Biochemist: The target is a DUF892 family protein from Pseudomonas urmiensis, possibly just one domain of it.

Target sequence: MTKIPGNLNVKETTKFCLLAADRIAHTHNTFTKNIGKQTSDLQNLIDTLFNSTPSPQLDINTTLEAIKQLIPDTEDYCSSLASQAQCAAICTYYSAEYILKQDIKLAEYAIGKVLESIDIYGKHIDDLTKSELAWQNELAKIIKTRSLTLEEIRAINRHHSIPSAHPDL

Starting minibinder, 81 residues: MTRSEAVLERFIARAEELLDDHRPNMSPDGQALADQMKVALRAGDADEAARLRRGIPPEAIPEEDAKSILGGYRLFLKRER

Predicted complex (target, then binder):
Amino acid sequence: MTKIPGNLNVKETTKFCLLAADRIAHTHNTFTKNIGKQTSDLQNLIDTLFNSTPSPQLDINTTLEAIKQLIPDTEDYCSSLASQAQCAAICTYYSAEYILKQDIKLAEYAIGKVLESIDIYGKHIDDLTKSELAWQNELAKIIKTRSLTLEEIRAINRHHSIPSAHPDL
Amino acid sequence: MTRSEAVLERFIARAEELLDDHRPNMSPDGQALADQMKVALRAGDADEAARLRRGIPPEAIPEEDAKSILGGYRLFLKRER
């Protein structure tokens, strides 16, 4: 069970979860490209959630519905890449639900999807899991200290992305 | 415990946690289905687990959680024997 490191407040936890989604969003982009569908739709929703800082005027339920439409059905697509894409979409969904409900279990479920993506990738699992957990601890410190801008954090975070399974369908 | 057994246990544990989290919203019949689902998951019977999941009303387990429960579990079993 994945716990959220540090004593992060609601805004900090939101960033933490969206950055986790950012680390696996590329698997969704690769999946949609490989099946000939519009790419970047999930990434655009993640960007929207980052830029919308919890606002009373954000229609979170519309955003939740949009994310839901992007969750791959793994009965239709039986591949590691499709399952990683599903992890990315569901991680984003749980992060958006956390914004709405502020239930820490949703944040924990979101983070757990990153670890599930590593298990699905299936190679170097121990090393990748160790690296992911170390980055989660470091990222929480970076967020808490507020020493970097969001754009700087996202650029560094991108170097900690989970590898995509080969698009072997 | 082997590497494959450890990974399988993690998929099972993720599924069981989601079932337990939603258990208070289930009727006694739904709770019985969830208990049978746990048995199927631990037996490696992904088809039975999926059948049982479909028997739990969507009011008790939202569709995205239902998809998340079986996530990579079915794929992992297909690839490991």

How does the binder sit?

Structural biologist: Every structure and binding effect here is a prediction, not an experimental measurement. The binder docks through helices 1 and 4. On helix 1, Arg10 and Arg14 form salt bridges with target Asp119, Phe11 rests on target Glu116, Asp119 and Ile120, and Glu17, Leu18 and Asp21 gather around target Tyr109. On helix 4, Arg74 pairs with target Glu75, and Leu75 lies against target Ser79 and Ser80. Each mutant is compared with the reference, the best design so far.

Biochemist: Does E17D+K67R impair binding?

Structural biologist: Yes, predicted binding is impaired. The shorter Asp17 keeps target Met1 but no longer reaches Tyr109. On helix 4, Arg67 hydrogen-bonds to the backbone of target Ile71, which lysine only grazes. Either change could be responsible.

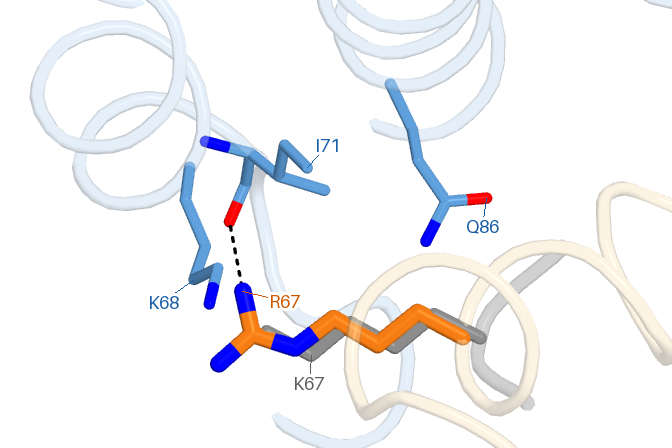
K67R near target Lys68, Ile71 and Gln86, with the old side chain gray, the new one orange and target residues blue. In every panel, a dashed line is a polar contact in that particular model; the description keeps to bonds found in a majority of the models.

Biochemist: After E17F+R74H, does binding go down?

Structural biologist: Yes, it is predicted to drop. Phe17 still lies against target Met1 and Tyr109, but the shorter, mostly neutral His74 loses the salt bridge to target Glu75. That loss is a plausible cause, though not an isolated one.

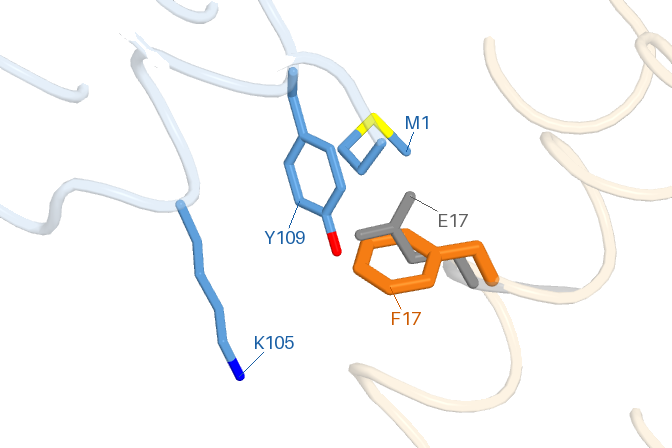
E17F with target Met1, Lys105 and Tyr109.

Biochemist: Does K67S leave the target bound more firmly than the reference does?

Structural biologist: No, less firmly in the model. Like lysine, Ser67 only brushes the target, and binder Glu17 loses touch with target Met1. These small differences don't clearly explain the decline.

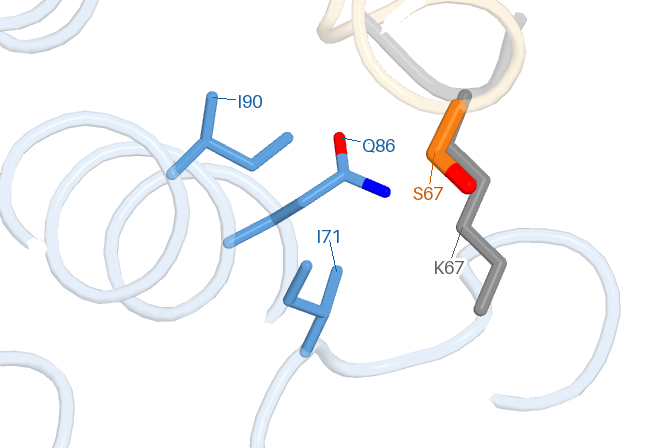
K67S with target Ile71, Gln86 and Ile90.

Biochemist: Is E17K harmful to binding?

Structural biologist: No, predicted binding is essentially intact. Lys17 keeps target Tyr109 and lets go of Met1, while binder Glu64 gains a salt bridge to target Lys68. Position 17 apparently tolerates a charge reversal, but the reference stays.

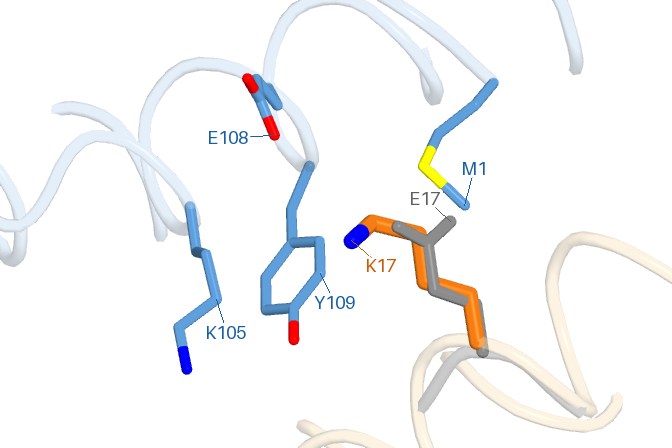
E17K with target Met1, Lys105, Glu108 and Tyr109.

Biochemist: With G71L, does binding fall?

Structural biologist: No, it is computed to stay about level. Where glycine on helix 4 hardly meets the target, leucine nestles against its Ser83, Gln86, Cys87, Glu116 and Ile120. However, binder Arg3 loses its salt bridge to target Asp126, and binder Glu17 leaves target Tyr109. Gains and losses may cancel, and the change isn't kept.

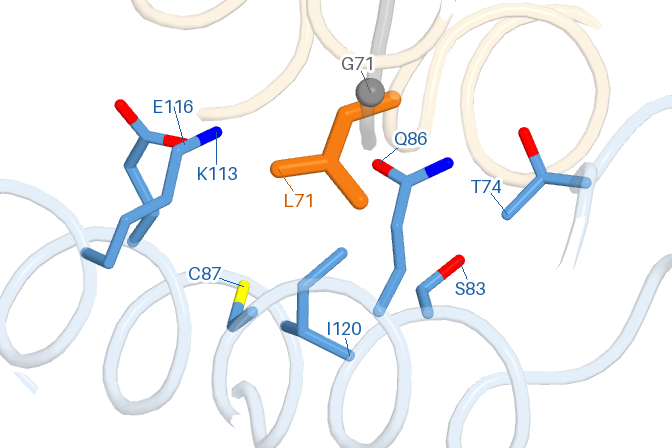
G71L with target Ser83, Gln86, Cys87, Glu116 and Ile120.

Biochemist: Does E17M give a firmer hold?

Structural biologist: No, the predicted hold is about as firm. Met17 retains target Tyr109 but not Met1. As with lysine, a long flexible side chain seems enough to stand in for glutamate. The starting design remains the reference.

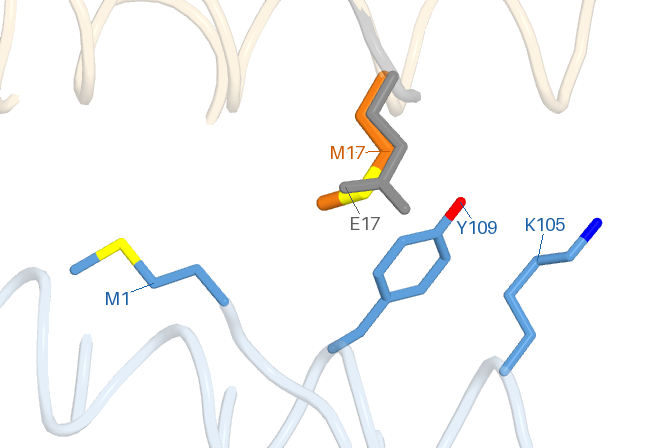
E17M with target Met1, Lys105 and Tyr109.

Biochemist: Does R10W weaken binding?

Structural biologist: Yes, severely, according to the prediction. Binder Arg10 forms a salt bridge with target Asp119, which a bulky, neutral tryptophan cannot do. The mutant can't be placed reliably on the target, so its contacts are unknown, but that charge pair may be an anchor.

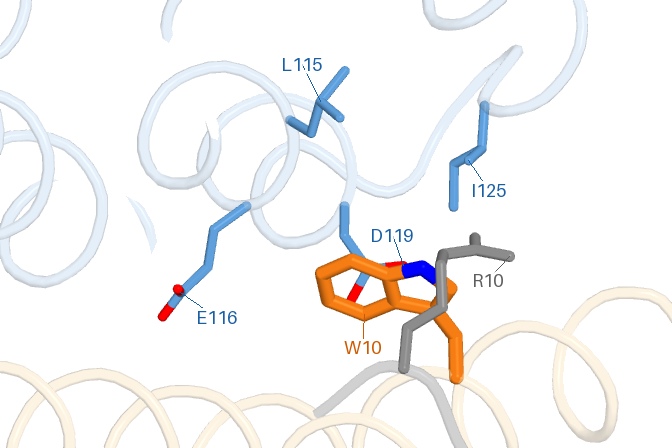
R10W with target Leu115, Glu116, Asp119 and Ile125.

Biochemist: Does binding go down after F11L+L75Q?

Structural biologist: Yes, modelled binding declines. The smaller Leu11 keeps target Glu116 but loses Asp119 and Ile120. Gln75 stays on target Ser79 and Ser80 and adds a hydrogen bond to the Cys78 backbone. Thinner packing at 11 may be the cost, though the changes aren't separated.

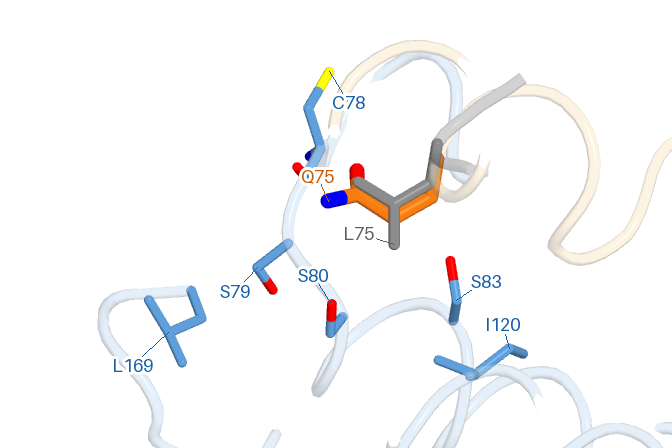
L75Q with target Cys78, Ser79, Ser80 and Ser83.

Biochemist: Is the target held more firmly with F11Y+R54A?

Structural biologist: No, less firmly, as predicted here. Tyr11 rests on target Glu116 and Asp119 but loses Ile120. On helix 3, Ala54 gives up arginine's faint contact with target Glu75. This pair alone can't assign the blame.

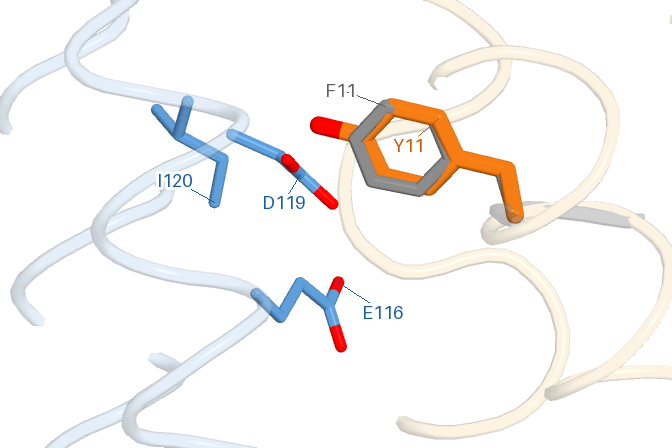
F11Y with target Glu116, Asp119 and Ile120.

Biochemist: Does F11Y by itself impair binding?

Structural biologist: Yes, it lowers predicted binding even with binder Arg54 present. Tyrosine only skims target Glu116, Asp119 and Ile120, where phenylalanine sits snugly. The added hydroxyl probably keeps the ring from settling.

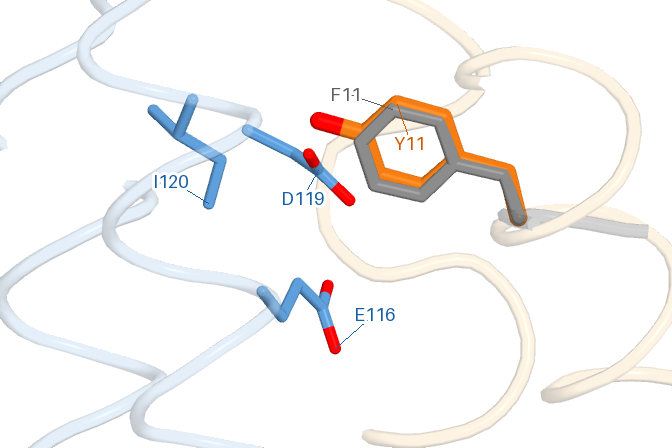
F11Y alone, with target Glu116, Asp119 and Ile120.

Biochemist: After R14M+R74H, does binding drop?

Structural biologist: Yes, the predicted drop is large. Met14 loses arginine's salt bridge to target Asp119 and its packing on Glu116, while His74 again leaves target Glu75 unpaired. Binder Phe11 also slips off target Ile120. Removing positive charge from both helices probably suits these acidic partners poorly.

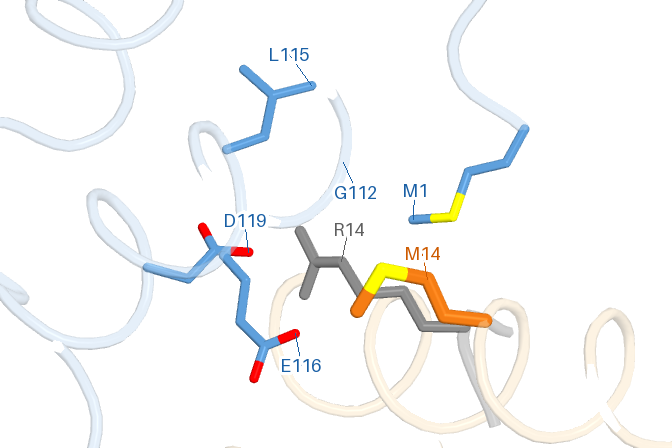
R14M with target Met1, Gly112, Glu116 and Asp119.

Biochemist: Does E17R leave the target more firmly bound?

Structural biologist: Yes, more firmly in the model, and it becomes the reference. Arg17 keeps target Tyr109 and forms a salt bridge with Glu108, which glutamate would repel. Binder Arg14 also gains one with target Glu116. Lysine at 17 makes no such bridge, so arginine's reach and broad charged tip probably matter beyond charge alone.

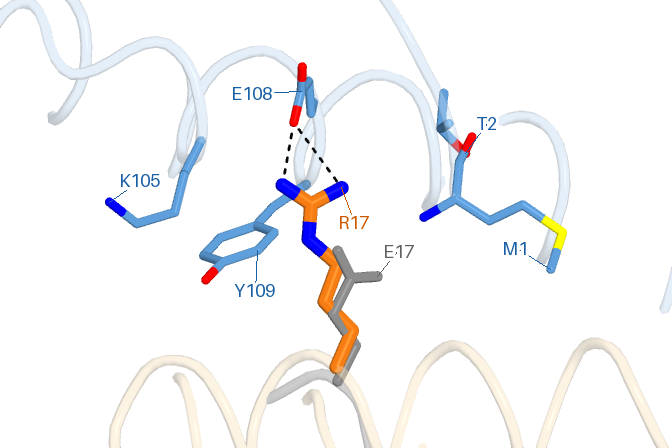
E17R with target Met1, Lys105, Glu108 and Tyr109.

Biochemist: Does R81Q hurt binding?

Structural biologist: No, predicted binding is about unchanged, and the change isn't kept. Neither side chain at the binder's tail holds on to the target. Binder Arg53 and Arg54 lose the salt bridges they make to target Glu75 in this reference, suggesting those contribute little.

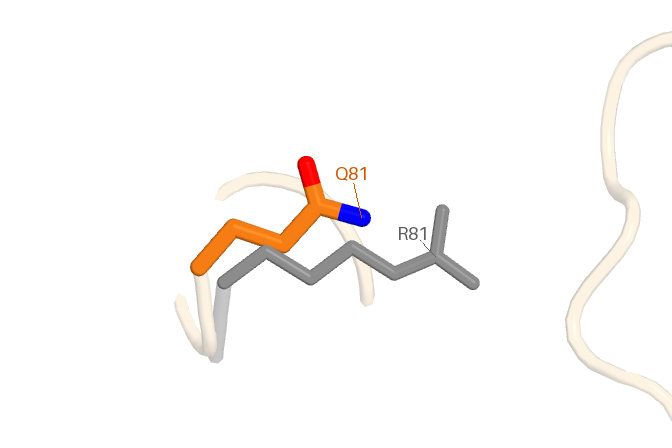
R81Q, with no target residue close enough to draw.

Biochemist: With R14K+R54T, does binding go down?

Structural biologist: Yes, it goes down in the prediction. Lys14 keeps the charge but trades salt bridges with target Glu116 and Asp119 for a hydrogen bond to the Gly112 backbone. Thr54 loses target Glu75. Since that bridge seems dispensable in the previous mutant, position 14 is the likelier cause.

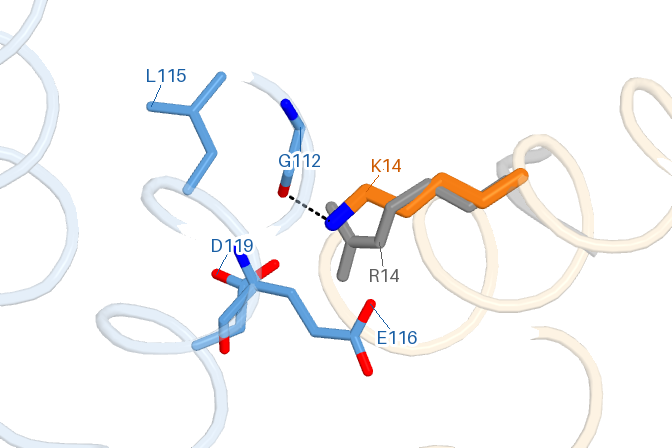
R14K with target Gly112, Glu116 and Asp119.

Biochemist: Does F11K+R79I hold the target more firmly than the reference?

Structural biologist: No, about as firmly by the model's estimate, so neither is kept. Lys11 swaps ring packing for a salt bridge with target Glu116, though it sits near the like-charged Lys113. On helix 4, Ile79 loses arginine's hydrogen bonds to target Ser80 and the Ile120 backbone. The new charge pair may offset these losses.

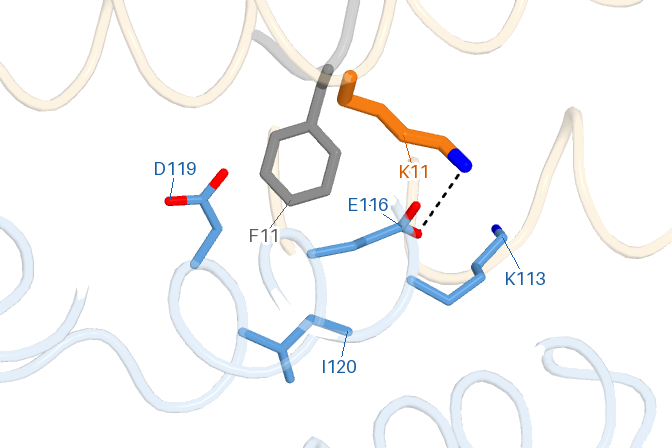
F11K with target Lys113, Glu116, Asp119 and Ile120.

Biochemist: Does F11W+A15M impair binding?

Structural biologist: No, it improves predicted binding, and both changes join Arg17 in the new reference. Trp11 covers target Glu116, Asp119 and Ile120, as phenylalanine does, but with a larger ring. Position 15 makes no lasting target contact before or after. Binder His22 now meets target Tyr109, and binder Asp65 packs against target Ile90 and Tyr94. The larger ring may help, but Met15 could act indirectly, so neither gets sole credit.

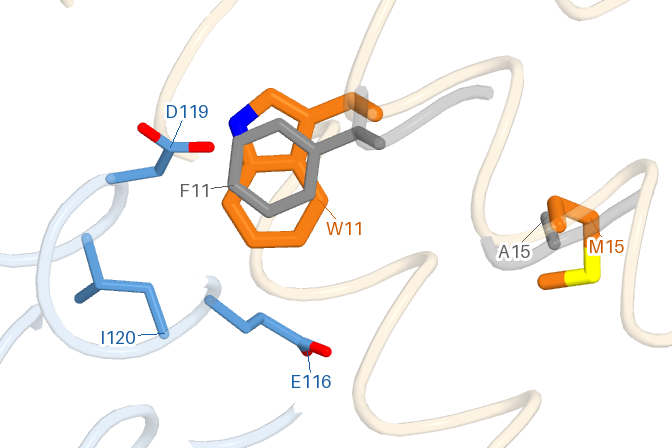
F11W+A15M with target Glu116, Asp119 and Ile120.

Biochemist: After R14F, does binding fall?

Structural biologist: Yes, the computed fall is steep. Phe14 abandons the salt bridges to target Glu116 and Asp119 and lies against Met1, Tyr109 and Lys113 instead, and the binder shifts position. Together with the methionine and lysine mutants, this suggests the acidic pair needs arginine specifically.

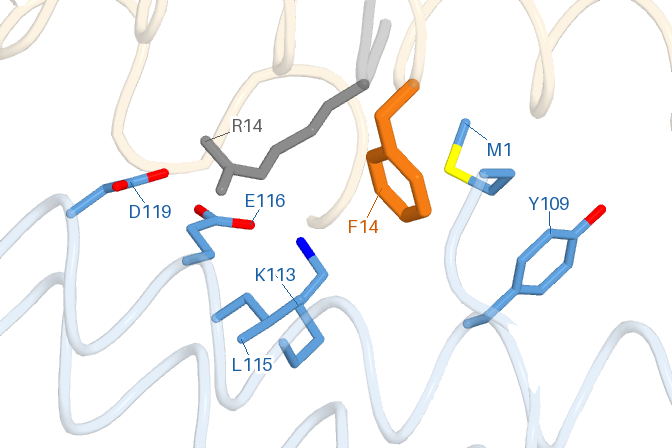
R14F with target Met1, Tyr109, Lys113, Glu116 and Asp119.

Biochemist: Does L18K+L75V leave the target bound more firmly?

Structural biologist: No, far less firmly in the prediction. Lys18 keeps target Tyr109 and hydrogen-bonds to Tyr94, but brings a positive charge near Lys113. The shorter Val75 only grazes target Cys78, which leucine presses against. Binder Arg14 also loses its bridge to target Glu116. Repulsion and looser packing could both contribute.

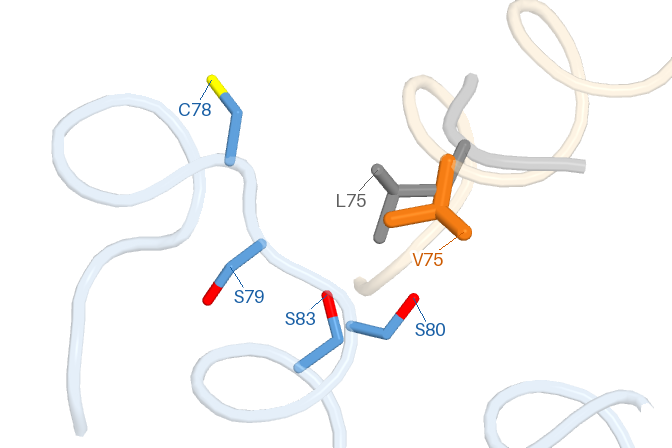
L75V with target Cys78, Ser79, Ser80 and Ser83.

Biochemist: Which design is best overall?

Structural biologist: The one carrying F11W+A15M+E17R. It is predicted to bind far better than the start, with a confidently modelled interface.

Final sequence: MTRSEAVLERWIARMERLLDDHRPNMSPDGQALADQMKVALRAGDADEAARLRRGIPPEAIPEEDAKSILGGYRLFLKRER

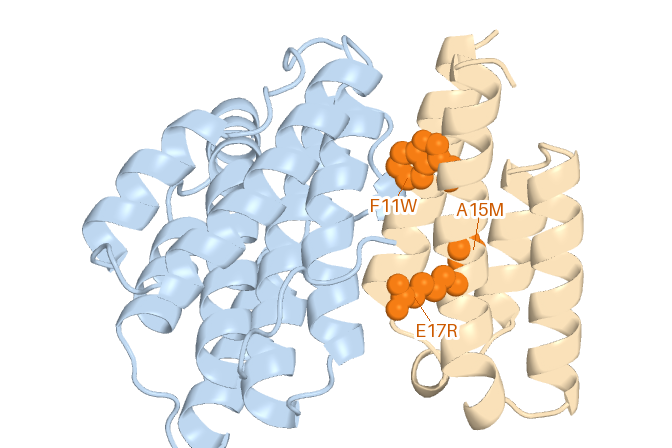
The final complex, with the target pale blue, the binder pale orange and side chains that differ from the start as orange spheres.

Biochemist: So what does this target want from a binder?

Structural biologist: The predictions favor arginines along helix 1 facing the target's acidic residues: Arg10 for Asp119, Arg14 for Glu116 and Asp119, and Arg17 for Glu108. At binder position 11 they favor a large ring over target Glu116, Asp119 and Ile120, with tryptophan accompanied by Met15 doing best, although lysine is tolerated alongside R79I.

Less certainly, because the evidence comes from paired changes, they favor keeping binder Leu18 against target Tyr109, and Arg74 and Leu75 on helix 4. Binder Asp65, Ser68 and Arg79 add hydrogen bonds to target Tyr94, Gln86 and Ser80, respectively.

They argue against tyrosine at binder position 11, serine at 67, and assuming that extra contacts always improve predicted binding. Above all, they disfavor trading Arg10 or Arg14 for an aromatic ring.